Client: What surface does this nanobody cover? Its target is an ABC transporter domain-containing protein.

Target sequence: MASALVELKNIDLTLGQGASRVHVLKNLSLSIAKGETVGIIGPSGSGKSTLLMVLAGLEKVDQGEVLINHERLDTMKEDTAAVFRGKNIGIVFQSFHLIPNMTALENTAVPLELAGRKDAFDVARQELKAVGLEHRLHHYPGTLSGGEQQRVAIARALAPNPHILVADEPTGNLDAATGAAVAELIFQRAHERGLTTILVTHDLNLAAQCDRQIHVRNGEVQENAFSDQSVLKSDNQNKTVTHHKN

Starting nanobody: QVQLVETGGGLVQTGGSLRLSCKASGRTSSISIMGWFRQAPGKERDFVAKIRLRIGIITYADSVKGRFTISRDNASNMVYLLMNNLKPEDTAVYYCAAQAVIEDEEGELVIKIYWGQGTQVTVSS

Consultant: It spans two target helices, one bearing Glu184 and Phe187, the other Leu204 through Gln209, and reaches loop residues Asp211 and Phe226. Numbering runs sequentially along each chain, with no antibody scheme. All structures and binding effects here are computed rather than measured.

Client: What does S32N do in the first round?

Consultant: The binder's Ser32, in CDR1, rests against the target's Ala208 and hydrogen-bonds to its backbone. Predicted binding is weaker. No reliable bound arrangement emerges, so I can only suggest that asparagine is too bulky here.

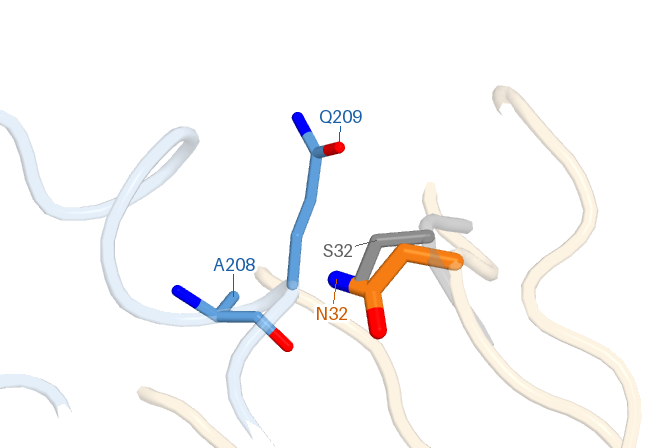
S32N near the target's Ala208 and Gln209, with the old side chain gray, the new one orange and target residues blue. Each close-up shows one of several predicted models, with close polar atoms joined by dashes; the text goes by what most predictions agree on, which may be fewer bonds.

Client: And R52W, in CDR2?

Consultant: Arg52 forms a salt bridge with the target's Asp211 and hydrogen bonds to Thr37 and the Gln209 backbone. Tryptophan gives weaker predicted binding. Its placement is uncertain, but a large neutral ring probably cannot replace those polar links.

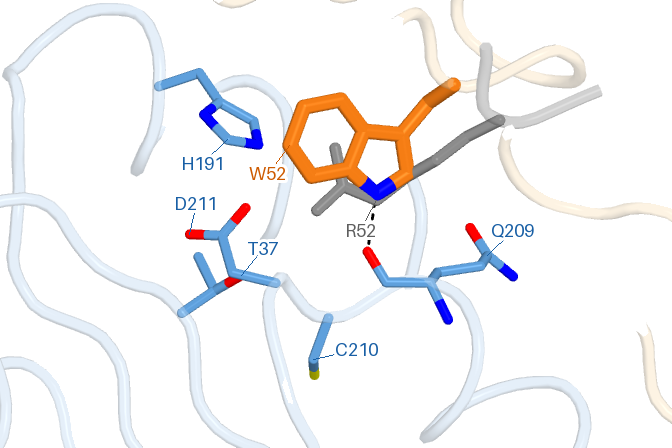
R52W with the target's Thr37, Gln209 and Asp211.

Client: What about S32A?

Consultant: This removes the serine hydroxyl that bonds to the target's Ala208 backbone. Predicted binding is far stronger, and this becomes the current lead. The nanobody repositions, with Ala32 against Ala208 and Gln209. Its Ile33 also reaches Gln209, and its Lys50 bonds to the target's Ser227. Given the asparagine result, a snug fit seems to matter more here than a hydrogen bond.

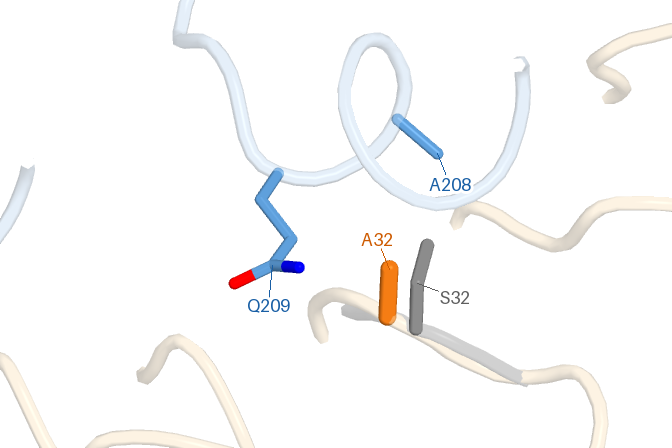
S32A beside the target's Ala208 and Gln209.

Client: With Ala32 in place, how does I55T fare?

Consultant: Ile55, in CDR2, lies against the target's Glu184 and Phe187. Predicted binding is about the same, so the substitution is left out. Threonine keeps Glu184 and trades Phe187 for Gln188, to which its backbone hydrogen-bonds. The exchange may simply balance.

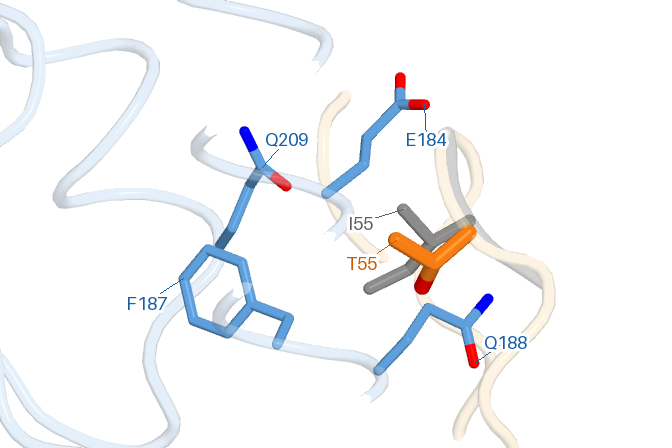
I55T with the target's Glu184, Phe187 and Gln188.

Client: What happens next door with R54A?

Consultant: In the current lead, Arg54 makes a salt bridge with the target's Glu184. Removing it leaves predicted binding essentially unchanged, and arginine stays. Alanine only grazes Gln209. The bridge may be worth little, as is common when water competes for both charges.

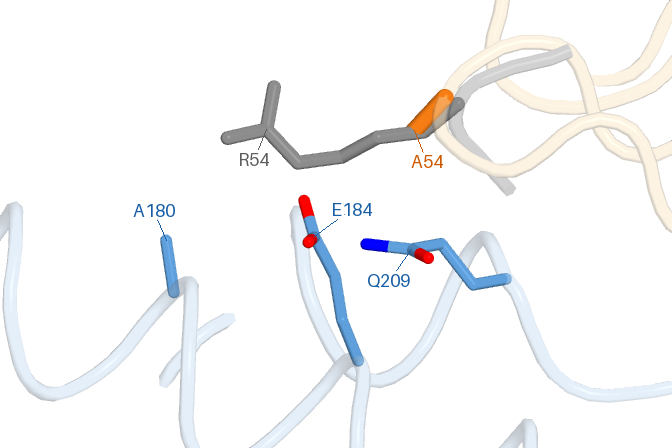
R54A near the target's Glu184 and Gln209.

Client: And I111V, in CDR3?

Consultant: Ile111 nestles among the target's Leu204, Ala207, Ala208 and Gln213. There is no real change in predicted binding, and the current lead stands. The nanobody shifts, and valine keeps all those partners except Ala207, apparently enough for this mostly nonpolar patch.

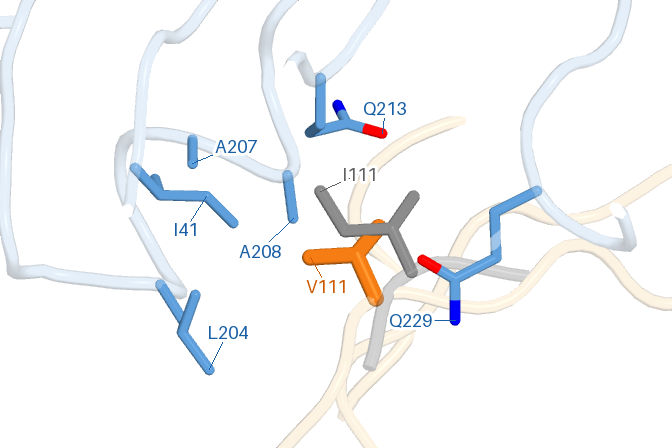
I111V among the target's Leu204, Ala207, Ala208 and Gln213.

Client: How about R54V?

Consultant: Again the arginine paired with the target's Glu184 is replaced. Predicted binding stays level, so valine is not adopted. It merely brushes Glu184 and Gln209, supporting the idea that this salt bridge is dispensable.

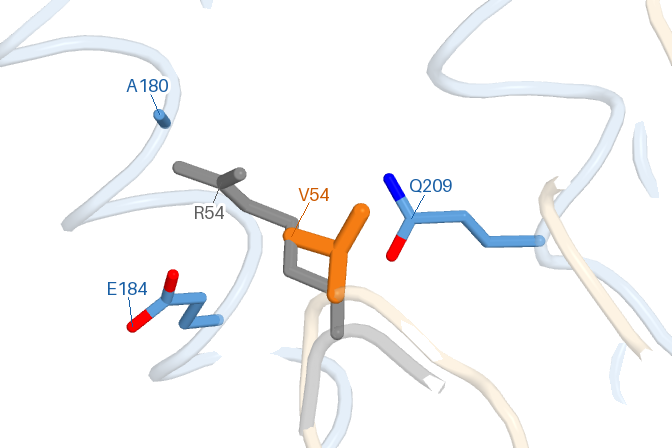
R54V with the target's Glu184 and Gln209.

Client: What comes of I33V+L109F?

Consultant: Ile33, in CDR1, contacts the target's Gln209 and Phe226, while Leu109, in CDR3, hardly reaches Leu204. The pair makes little difference to predicted binding and is set aside. Val33 loses Gln209 but holds Phe226, plausibly the more important partner. Phe109 remains peripheral.

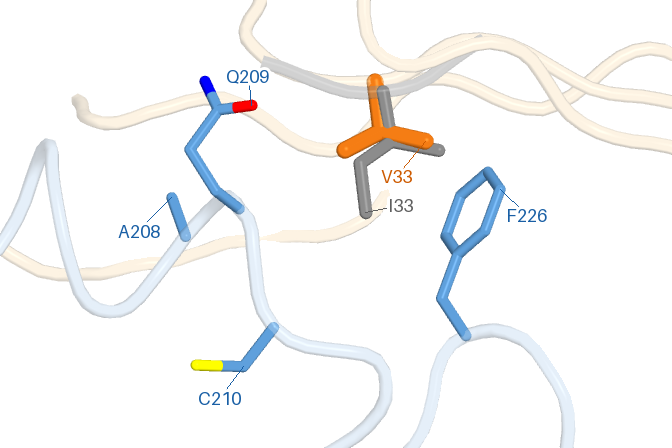
I33V near the target's Gln209 and Phe226.

Client: And M34T+I55T?

Consultant: Met34, in CDR1, skims the target's Phe226, and Ile55 sits on Glu184 and Phe187. Predicted binding is comparable to the current lead's, so neither is kept. Thr34 is as marginal as methionine, Thr55 retains Glu184, and the binder's Arg54 picks up Gln209, perhaps offsetting the lost Phe187 contact.

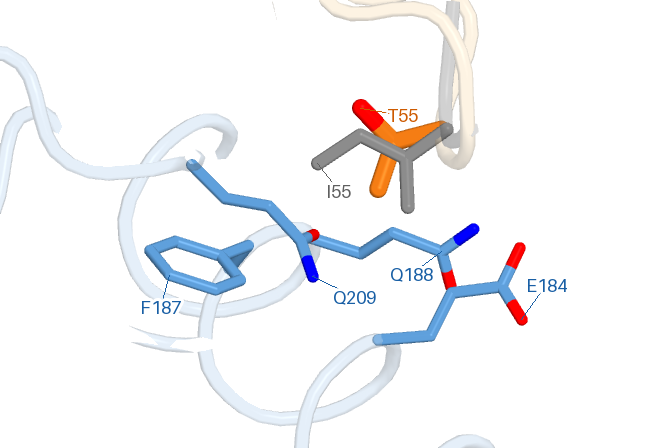
I55T, from the paired substitution, with the target's Glu184 and Phe187.

Client: What does I111L do?

Consultant: It rearranges the side chain that touches the target's Leu204, Ala207, Ala208 and Gln213. Predicted binding comes out weaker. Leucine loses Ala207, but so does the tolerated valine, so the contacts don't explain the difference. Possibly this site prefers branching next to the backbone, which isoleucine and valine share.

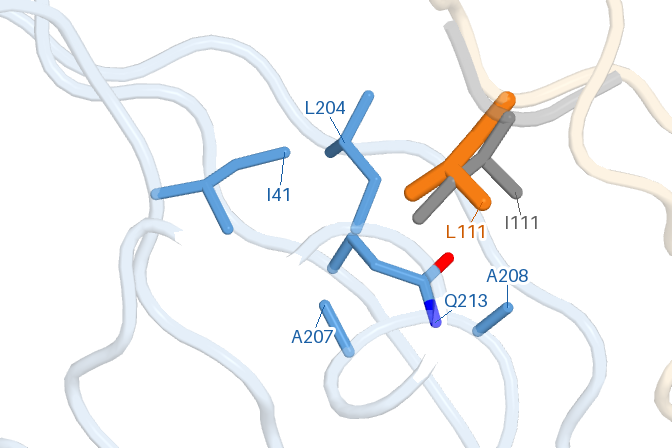
I111L among the target's Leu204, Ala207, Ala208 and Gln213.

Client: What about R52K+I102V?

Consultant: Arg52 links to the target's Thr37, Gln209 and Asp211, whereas Ile102, in CDR3, has no lasting target contact. Together they give stronger predicted binding, and both join Ala32 in the current lead. Lys52 preserves all three links, and Val102 stays off the target. As the nanobody shifts, its Lys50 bonds to the Phe226 backbone instead of Ser227, and its Trp115 moves from Leu232 to Val241. The new seating may help, but neither substitution can be credited alone.

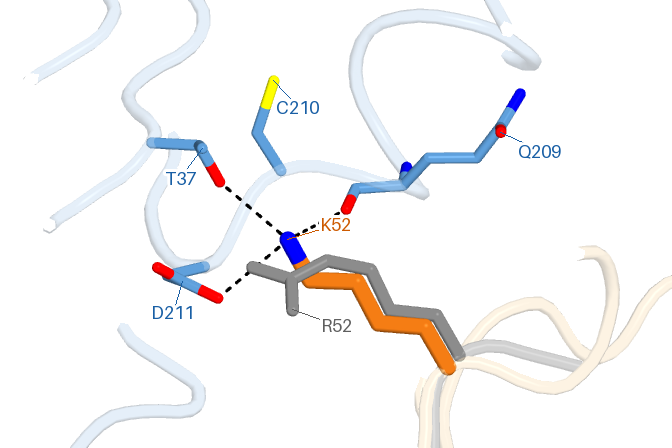
R52K with the target's Thr37, Gln209 and Asp211.

Client: On that background, how does I33N fare?

Consultant: Ile33 supplies a nonpolar surface against the target's Gln209 and Phe226. With asparagine, predicted binding is far weaker. Asn33 still meets Phe226 and bonds to the Ala208 backbone, but the nanobody moves: its Ala32 loses Gln209, and its Gln99 loses a bond to Ala208. Since valine is tolerated, burying a polar amide beside the aromatic ring is the likely cost.

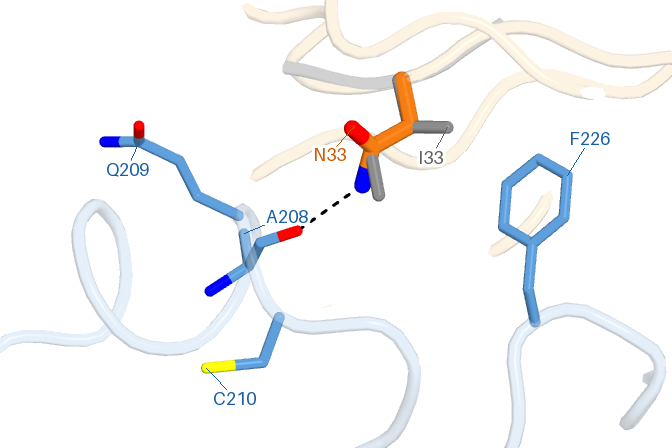
I33N with the target's Ala208, Gln209 and Phe226.

Client: And I55D?

Consultant: Ile55 still leans on the target's Glu184 and Phe187. Aspartate makes predicted binding weaker. It has only glancing contact with those two and Gln188, and the shifted binder loses the bond from its Lys52 to Thr37. Neutral threonine carries no such penalty, which points to repulsion from the negatively charged Glu184.

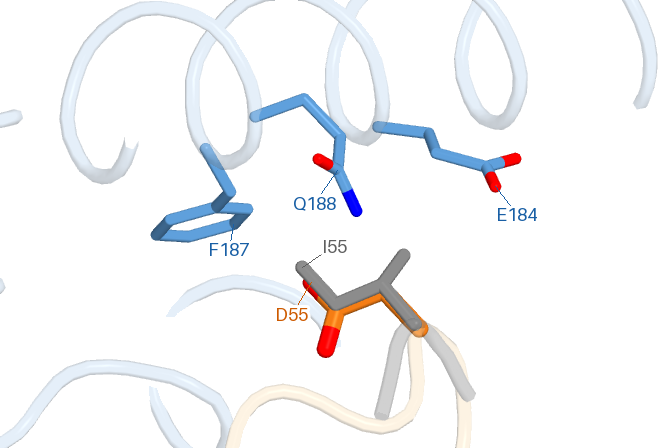
I55D near the target's Glu184, Phe187 and Gln188.

Client: What happens with K50F+I111V?

Consultant: Lys50, in CDR2, forms a salt bridge with the target's Asp211, lies against Phe226 and bonds to its backbone. Ile111 covers Leu204, Ala207, Ala208 and Gln213. The result is much weaker predicted binding. Phe50 scarcely reaches Asp211 and leaves Phe226, while Val111 keeps only Ala208 and Gln213. Valine alone is neutral on an earlier background, so losing the lysine is the likelier cause, though this round does not isolate it.

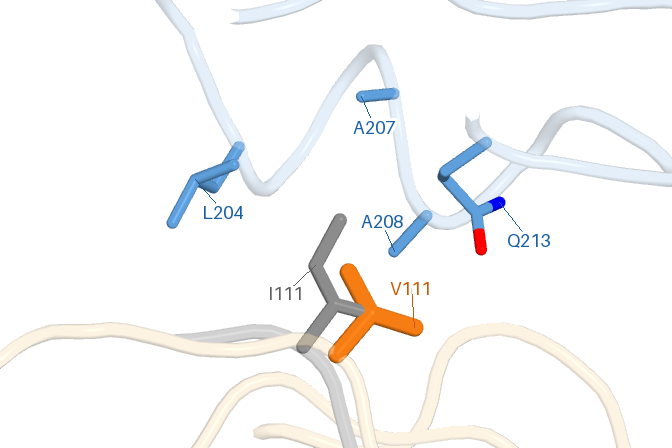
I111V, from the paired substitution, with the target's Leu204, Ala207, Ala208 and Gln213.

Client: How about V101I?

Consultant: Val101, in CDR3, touches the target's Leu204 and Asn205. Predicted binding holds steady, and valine remains. Isoleucine adds Ala208, but the binder shifts and its Trp115 loses Val241, so gain and loss may cancel.

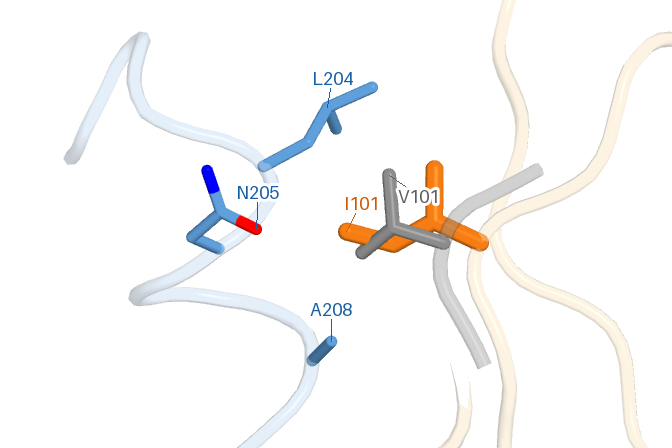
V101I with the target's Leu204, Asn205 and Ala208.

Client: And I55T, now alongside Lys52 and Val102?

Consultant: It again replaces the isoleucine resting on the target's Glu184 and Phe187. This time predicted binding is stronger, and threonine enters the current lead. Thr55 only lightly touches Glu184, Phe187 and Gln188, while the nanobody resettles and its Lys50 switches from the Phe226 backbone to Ser227. These contacts don't clearly explain the gain. With two neutral results earlier, the benefit seems to depend on the rest of the binder.

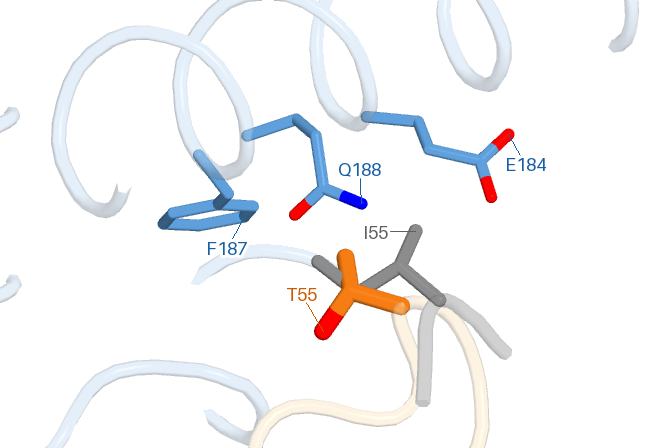
I55T on the updated nanobody, with the target's Glu184, Phe187 and Gln188.

Client: Which design is best overall?

Consultant: The one carrying S32A+R52K+I55T+I102V. Its predicted binding is far stronger than the starting nanobody's, and its interface is modelled with confidence.

Final nanobody: QVQLVETGGGLVQTGGSLRLSCKASGRTSSIAIMGWFRQAPGKERDFVAKIKLRTGIITYADSVKGRFTISRDNASNMVYLLMNNLKPEDTAVYYCAAQAVVEDEEGELVIKIYWGQGTQVTVSS

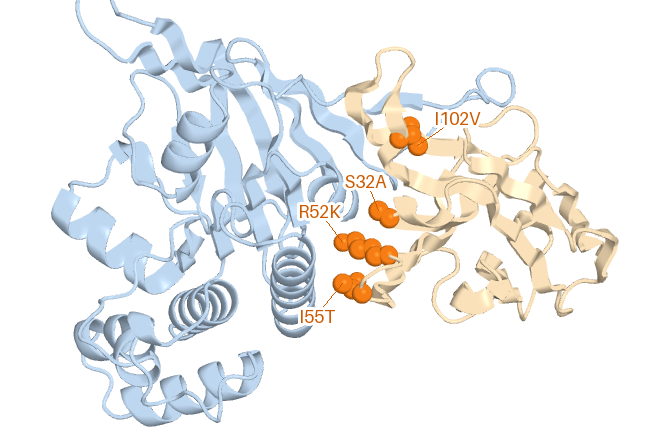
The final complex, with the target pale blue, the binder pale orange and side chains that differ from the start as orange spheres.

Client: So what does this target want from a binder?

Consultant: The predictions favor a nonpolar cradle for the target's Phe226, formed by the binder's Ile33, Phe37, Ala97 and Ile113, with Lys50 and Gln99 alongside. They favor positive charges at binder positions 50 and 52, both facing Asp211.

Against the target helix from Leu204 to Gln209, they favor tiny alanine at binder position 32 and isoleucine or valine at 101 and 111. Beside the target's Glu184, position 55 does best with an uncharged residue, threonine in the final setting, while 54 needs no salt bridge. The final model also has backbone hydrogen bonds from the binder's Ile111 and Ile113 to the target's Val241 and Lys239, though no round isolates their value.

On the binder, the predictions argue against asparagine at 32 or 33, tryptophan at 52, aspartate at 55, leucine at 111 and, probably, phenylalanine at 50.